# Varying an antibody against acyl carrier protein

Acyl carrier protein is a small, acidic protein that holds growing acyl chains during fatty acid synthesis. The site considered here spans parts of its helices and the loops between them, where many aspartates and glutamates surround an arginine and a proline.

Target sequence: MSDEIAAKVIKIVAEQLNVDEEEVRPDSSFVDDLGADSLDTVELVMALEEAFGIEIPDEDAEKIQTVQQAIDYIASKLD

Starting antibody Fv: VH: QITLKESGPTLVKPTQTLTLTCTFSGFSMSDDMVQVSWIRQPPGKALEWLASIWGYNVKYYNPSLKSRLTVTKDTSKNQVVLTMTNMDPVDTATYYCARTENRSFAYWGQGTLVTVSS VL: DIQMTQSPSSLSTSVGDRVTITCRASQDIRKYPAWYQQKPGKAPKLLIYDTITLQSGVASRFSGSGSGTDFTFTISSLQPEDVATYFCQQSKKRPETFGQGTKLEIK

Backbone model:
């Protein structure tokens, strides 16, 4: 379950931020490491919501700044 | 104290499969952020990254060797295992396992020299 | 793959001298080079990561600088125990790749 969530999040991040999967790591920051701007992060959150069938309130989305944080958040919502 | 140690055969014949085990202490692969990697160094040559496995069980392989490599973990035994098929004399190298920290290989095993010859 | 090219390939200098080693990446690696020390028959030892950050327990005479594609590793005052091979590594993009190394000797 959590390894499937991690793998899927990593693929979505690479697709949404238009980077190679080889640049994406659990510890990557969307902005600092992967070059995301504010629009990119909004679109990424929306893609994660759709892919996992969850809703991510704006206040929670603001706290999701790394790949690991996205994985942890999604895992907690699917629990 | 974080330590890692490689174990396995030191002599392998061409075409055989190499299996190396990394046994570590001071951390657990139950931590999803932990990454353990295999790196080799042919005598007198540069280091070459082979494979990595994360606590999430996400695996990555060097594309040049991907068809020959398998990496697995046994979290309860604190072990990571590398399997490399169809060994050739050019694969003679010291093989290291290492734990990544801050995107860098912060902790290394002592290494094990694997010689591939008839 | 991102190629890491070091210079010089070897260096012989005196105790107390300032040592400078450079590493150039074939493409932008931002600030993700690391520097390692390796003594004969031993595993590499991480000295510096993220261009400038010293690994815990590493002497302050070691430093790094640079950005993008051009990076520098410096030993401010060479000590006898610093005789080793030094090499850079990039972690921006898999496969992580290493420089060929710089062999440092004391004359």
């Amino acid at each position: 379950m959590s390894d499937e969530i991690a793998a899927k999040v990593i693929k979505i991040v690479a697709e949404q931020l238009n980077v190679d999967e080889e640049e994406v790591r659990p510890d990557s920051s969307f902005v600092d490491d992967l070059g995301a701007d504010s629009l990119d992060t909004v679109e990424l959150v929306m893609a994660l919501e759709e892919a996992f069938g969850i809703e991510i309130p704006d206040e929670d989305a603001e706290k999701i700044q790394t790949v690991q944080q996205a994985i942890d958040y999604i895992a907690s919502k699917l629990d | 104290q974080i330590t890692l140690k490689e174990s396995g055969p030191t002599l392998v014949k061409p075409t055989q499969t190499l299996t190396l085990t990394c046994t570590f202490s001071g951390f657990s692969m139950s931590d999803d952020m932990v990454q353990v990697s295999w790196i080799r160094q042919p005598p007198g040559k540069a280091l070459e990254w082979l494979a990595s496995i994360w606590g999430y069980n996400v695996k990555y392989y060097n594309p040049s060797l991907k068809s020959r490599l398998t990496v697995t973990k046994d979290t309860s035994k604190n072990q990571v295992v590398l399997t490399m098929t169809n060994m050739d004399p050019v694969d003679t190298a010291t093989y290291y396992c290492a734990r990544t920290e801050n995107r860098s290989f912060a902790y290394w095993g002592q290494g094990t020299l694997v010689t591939v010859s008839s | 793959d991102i190629q890491m090219t070091q210079s010089p390939s070897s260096l012989s200098t005196s105790v107390g001298d300032r040592v400078t080693i450079t590493c150039r990446a074939s493409q932008d690696i931002r600030k993700y080079p690391a520097w390692y020390q390796q003594k004969p028959g031993k595993a590499p030892k991480l000295l510096i990561y993220d261009t400038i950050t010293l690994q815990s327990g590493v002497a302050s005479r070691f430093s790094g600088s640079g950005s993008g594609t051009d990076f520098t590793f410096t030993i401010s005052s060479l000590q006898p125990e610093d005789v080793a091979t030094y090499f850079c590594q990039q972690s921006k993009k898999r496969p992580e790749t290493f420089g060929q190394g710089t062999k440092l000797e004391i004359k």

All structures and binding outcomes described here come from computation, and none has been measured. Antibody residues carry the prefix H: for the heavy chain or L: for the light chain, while residues without a prefix belong to the target. Numbering is sequential along each chain, with no antibody numbering scheme. Each candidate is built on the running best, initially the starting Fv, and compared with it.

## The loop around Arg25 and its flanks

The first candidate carries H:R103D in CDR-H3 and is predicted to impair binding. H:Arg103 lies against target Arg25, bringing like charges close together, so an aspartate might seem the natural partner. Yet the variant cannot be placed on the target with confidence. Arginines can stack through their flat guanidinium groups, and a negative charge may be unwelcome on a broadly acidic surface, though both explanations are inferences.

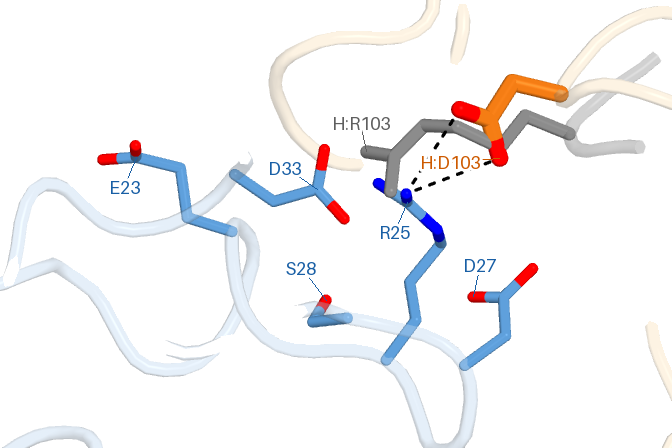
H:R103D near target Arg25, Asp27 and Asp33, with the old side chain in gray, the new one in orange and target residues in blue. Dashes in these pictures mark polar contacts in a single prediction; the text counts only contacts that most of the models share.

H:W54E, in CDR-H2, also underperforms in silico. The broad indole of H:Trp54 rests on Arg25 and Pro26, whereas the glutamate variant yields no reliable binding arrangement. An aromatic face suits both a guanidinium group and a proline ring, and a possible charge pairing apparently cannot replace it.

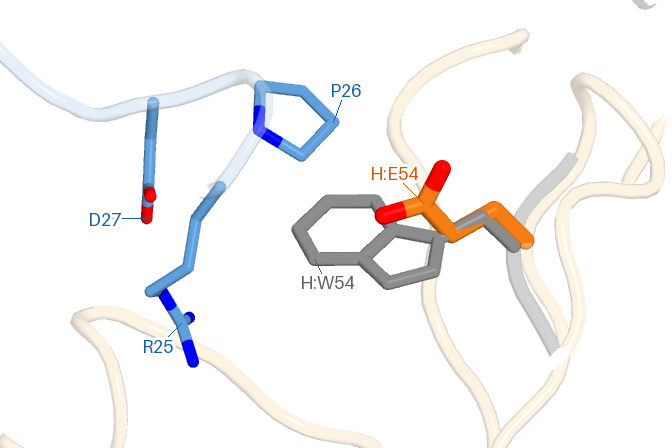
H:W54E, with the variant laid onto the earlier design's pose, beside target Arg25, Pro26 and Asp27.

Further along that loop, H:V58N is predicted to impair binding. H:Val58 only grazes Asp3, Ala6 and Ala7, and asparagine stays in marginal contact with Asp3 and Ala6. A nonpolar side chain may suit these alanines better, but such faint contacts do not settle the cause.

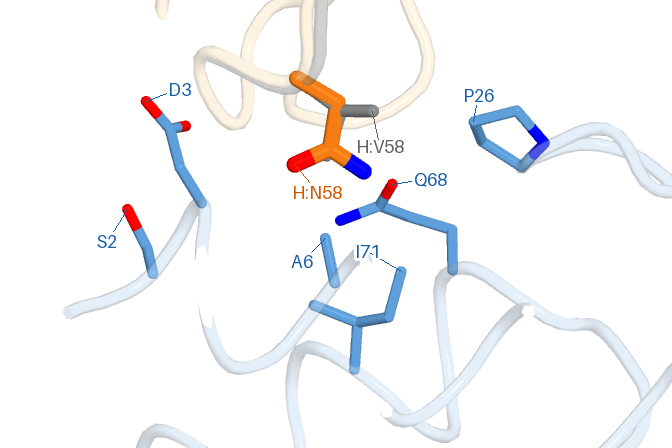
H:V58N, with the old binder laid onto the new pose, near target Asp3, Ala6 and Pro26.

With L:Y32R in CDR-L1, the candidate underperforms by a wide margin in silico. L:Tyr32 sits against Asp33 and hydrogen-bonds to it. Arginine could in principle form a salt bridge there, but no dependable complex emerges. The shape of the ring and the placement of its hydroxyl may matter more than an opposite charge.

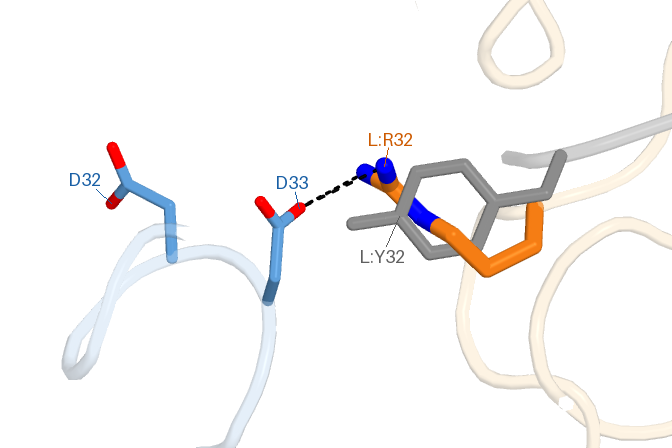
L:Y32R beside target Asp32 and Asp33.

The next candidate returns to CDR-H2 with H:W54Q and is predicted to impair binding. Where tryptophan covers Arg25 and Pro26, glutamine leaves the antibody's placement uncertain. Since neutral glutamine and charged glutamate both fall short, loss of the aromatic surface is a likelier cause than charge alone.

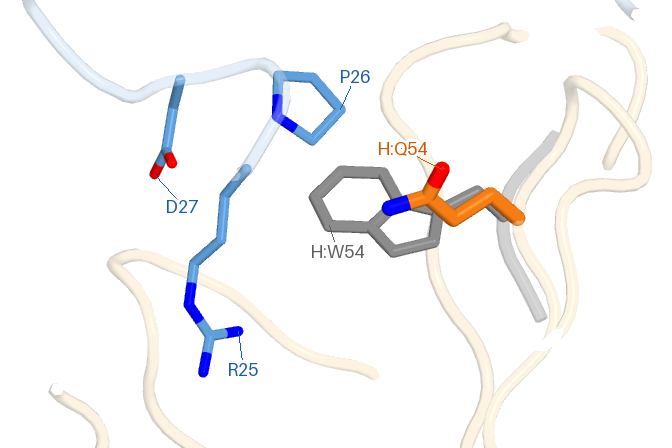
H:W54Q beside target Arg25, Pro26 and Asp27.

## The acidic stretch and the Pro26 patch

L:K92R, in CDR-L3, leaves predicted binding essentially unchanged. Arginine preserves the lysine's salt bridge to Glu23 and adds close packing against that residue, while neighboring L:Lys93 loses its packing with Asp20 and Glu22. The gain and the losses may cancel, and the starting Fv remains the running best.

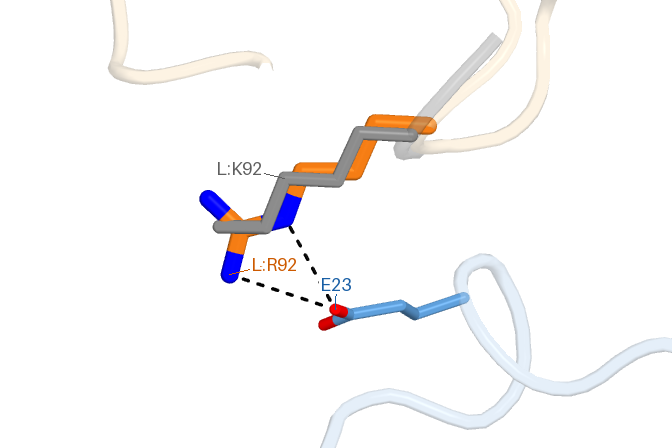
L:K92R beside target Glu23.

In CDR-H1, H:M33L is predicted to improve binding. Methionine and leucine both nestle against Pro26, Asp27 and Gln68, so the contacts alone do not explain the gain. Leucine is branched and has fewer rotatable bonds, and it may fill the same space at a smaller cost in flexibility. This candidate becomes the running best.

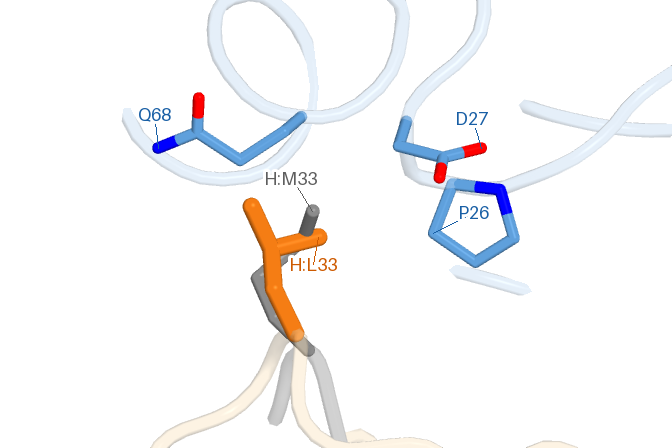
H:M33L among target Pro26, Asp27 and Gln68.

The substitution L:R94K, in CDR-L3, is predicted to impair binding severely. L:Arg94 hydrogen-bonds to the backbone of Glu21 and Val24, lies against Glu22, and joins Glu22 through a main-chain hydrogen bond. Lysine retains only the Glu22 contacts. It seems to give up the other bonds while offering nothing in return, so conserving charge is not enough here.

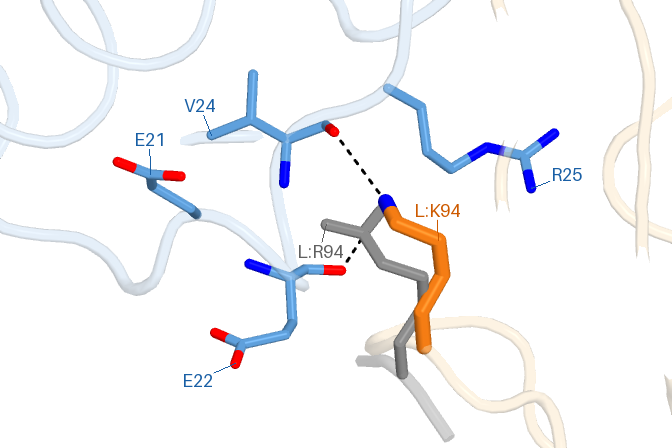
L:R94K beside target Glu21, Glu22, Val24 and Arg25.

A candidate with H:T100N in CDR-H3 underperforms in silico. Threonine and asparagine each merely brush Arg25, which leaves the result unexplained by the interface. The β-branched threonine might help shape its own loop.

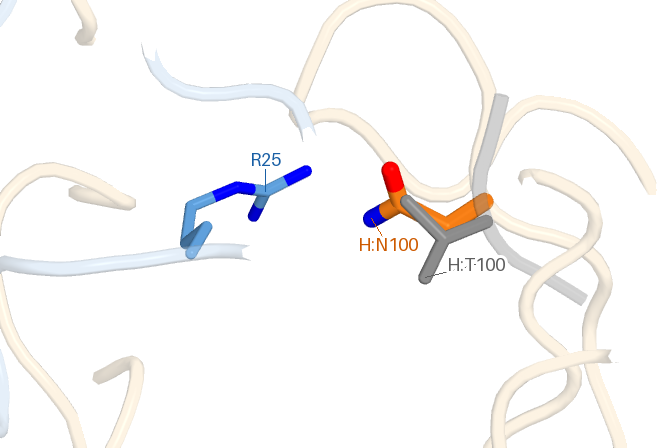
H:T100N near target Arg25.

Back in CDR-L3, L:R94Y outperforms the running best by a wide margin in silico. Like lysine, tyrosine keeps the Glu22 contacts and gives up the arginine's bonds to the Glu21 and Val24 backbone. Unlike lysine, it also settles against Arg25. Elsewhere, H:Tyr60 gains a hydrogen bond to the Val24 backbone and H:Val58 comes to rest on Ile10.

A neutral aromatic ring is plausibly a better neighbor for Arg25 than another positive charge, and the new contacts appear to more than repay the lost ones. L:R94Y is carried forward alongside H:M33L.

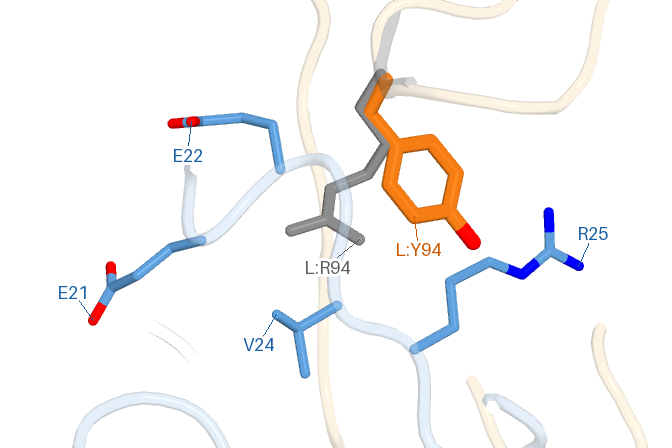
L:R94Y beside target Glu21, Glu22, Val24 and Arg25.

## From the Gln68 helix to Arg25

The next candidate combines H:Y56H, L:R30N, L:K93G and L:Y94F, and is predicted to impair binding. In CDR-H2 of the running best, H:Tyr56 spreads over Ala6, Pro26, Gln68 and Ile71 and hydrogen-bonds to Asp72. The smaller histidine covers Ala6 and Pro26 and bonds to Gln68. In CDR-L1, L:Arg30 bonds to the backbone of Asp32 and Asp33, whereas asparagine scarcely reaches Asp32.

In CDR-L3, glycine removes the L:Lys93 salt bridge to Asp20 and its packing with Asp20 and Glu22. L:Phe94 still lies against Glu22 but lacks the tyrosine's main-chain bond and Arg25 contact. Elsewhere, H:Asp32 gains a bond to Ser2 and H:Tyr60 gains packing with Glu22 and Val24, while H:Leu33 slips away from Pro26 and Asp27. The losses presumably outweigh the gains, but no single substitution can be blamed, and none is kept.

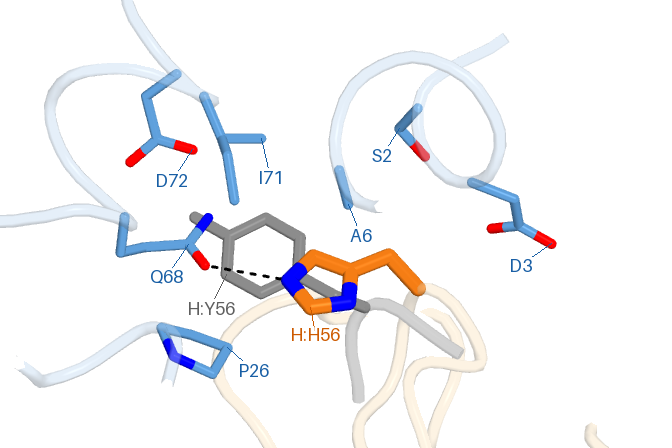
H:Y56H among target Ala6, Pro26, Gln68, Ile71 and Asp72.

Another candidate combines H:Q35E, H:Y56V, L:T51A and L:I52T, and outperforms the running best in silico. In CDR-H1, H:Gln35 hardly meets Arg25, while the similarly sized glutamate forms a salt bridge with it. H:Val56 keeps only Pro26 from the tyrosine's broad footprint. The CDR-L2 positions, now L:Ala51 and L:Thr52, have no persistent target contact before or after. New hydrogen bonds also link H:Asp32 to Gln68 and L:Tyr94 to Arg25.

The salt bridge is an appealing explanation, but the substitutions arrive together and their effects cannot be separated. All four pass into the new running best.

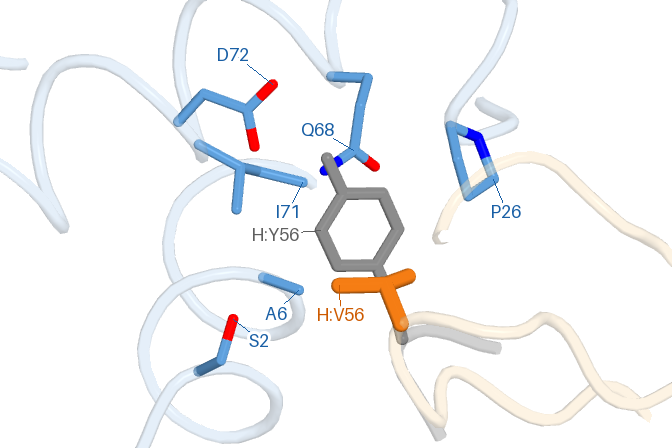
H:Y56V among target Ala6, Pro26, Gln68, Ile71 and Asp72.

With L:E96I in CDR-L3, predicted binding stays about level. L:Glu96 forms a salt bridge with Arg25, and isoleucine makes no lasting target contact. With H:Glu35 also paired to Arg25, this bridge may be partly redundant, or it may only just repay the cost of stripping water from the glutamate. The running best keeps L:Glu96.

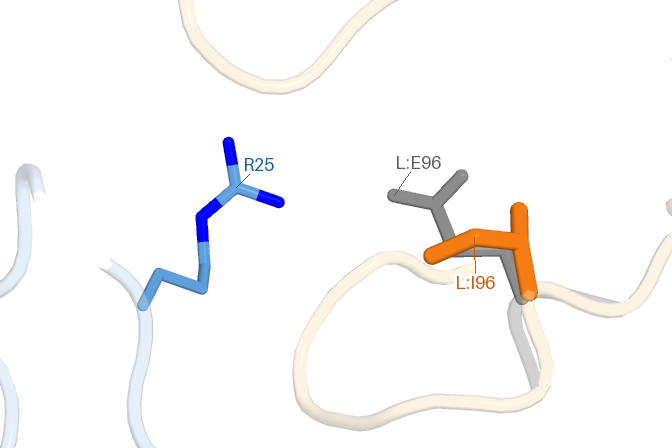
L:E96I near target Arg25.

## The Pro26 patch and the light-chain rim

Together, H:L33Q, H:Y60F, L:S91T and L:K92N are predicted to impair binding sharply. Polar H:Gln33 keeps the leucine's contact with Gln68 but loses Pro26 and Asp27. In CDR-H2, H:Phe60 has no hydroxyl, and the hydrogen bond to the Val24 backbone gives way to a faint touch. In CDR-L3, L:Thr91 skims Arg25 just as serine does, and the short L:Asn92 barely reaches Glu23, against which lysine rests.

Nearby, H:Val56 loses Pro26, L:Arg30 loses its bond to the target's Asp32 backbone, and H:Asp32 trades its hydrogen bond with Gln68 for packing. The pattern suggests a looser hold on both Pro26 and the target backbone, although each substitution's share is unknown. The running best is unchanged.

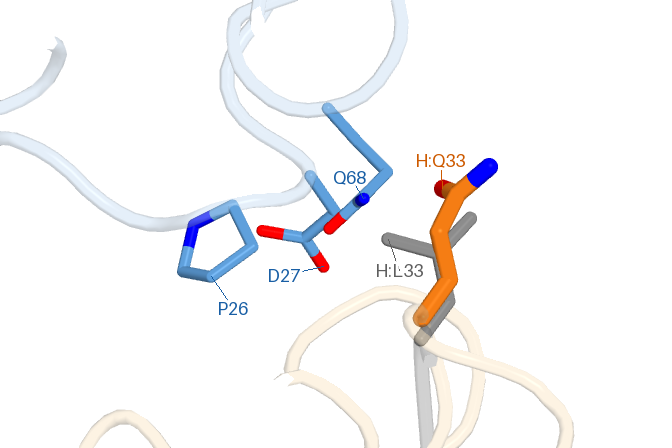
H:L33Q among target Pro26, Asp27 and Gln68.

L:R30K, in CDR-L1, performs on a par with the running best in silico. Arginine bonds to the backbone of Asp32 and Asp33 and leans on Asp33, while lysine keeps only the Asp33 backbone bond. A long, positive hydrogen-bond donor may be sufficient at this acidic rim. The substitution is not carried forward.

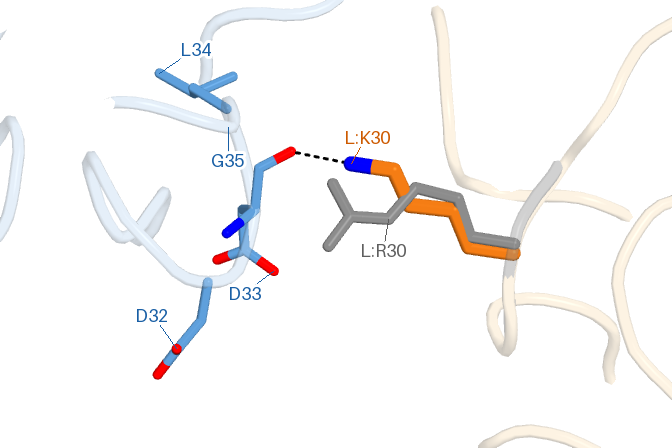
L:R30K beside target Asp32, Asp33, Leu34 and Gly35.

## The interface as a whole

The best design overall carries H:M33L, H:Q35E, H:Y56V, L:T51A, L:I52T and L:R94Y. It far outperforms the starting Fv in silico, and its interface is modelled with confidence.

Final sequence: VH: QITLKESGPTLVKPTQTLTLTCTFSGFSMSDDLVEVSWIRQPPGKALEWLASIWGVNVKYYNPSLKSRLTVTKDTSKNQVVLTMTNMDPVDTATYYCARTENRSFAYWGQGTLVTVSS VL: DIQMTQSPSSLSTSVGDRVTITCRASQDIRKYPAWYQQKPGKAPKLLIYDATTLQSGVASRFSGSGSGTDFTFTISSLQPEDVATYFCQQSKKYPETFGQGTKLEIK

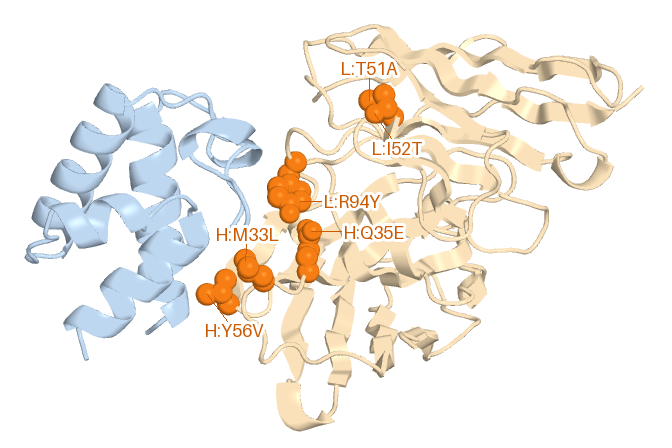
The whole final complex, with the target in pale blue, the antibody in pale orange and the side chains that differ from the start as orange spheres.

The predictions favor a binder that surrounds Arg25 and Pro26 with aromatic and nonpolar side chains. H:Trp54 covers both, L:Tyr94 lies against Glu22 and Arg25, and H:Leu33 spans Pro26, Asp27 and Gln68. Single substitutions support each of these choices. The H:Glu35 salt bridge to Arg25, the compact H:Val56 on Pro26 and the H:Tyr60 bond to the Val24 backbone also belong to the favored design, but the evidence for them comes from combined changes.

Around the acidic rim, the predictions favor hydrogen-bond donors and positive charges. L:Tyr32 bonds to Asp33, H:Arg103 forms a salt bridge with Asp33 in the final complex despite lying close to Arg25, and L:Lys93 pairs with Asp20, though it is never varied alone. Lysine and arginine serve about equally at L:30 and L:92, and the charge of L:Glu96 appears dispensable in this design.

The predictions disfavor replacing H:Trp54 or L:Tyr32 with the flexible polar side chains tried, even when the new charge complements the nearest target residue. They also disfavor aspartate at H:103, lysine at L:94, and asparagine in place of H:Val58 or H:Thr100. On this target, charge pairing is expected to serve best when the packing around Arg25 and Pro26 stays intact.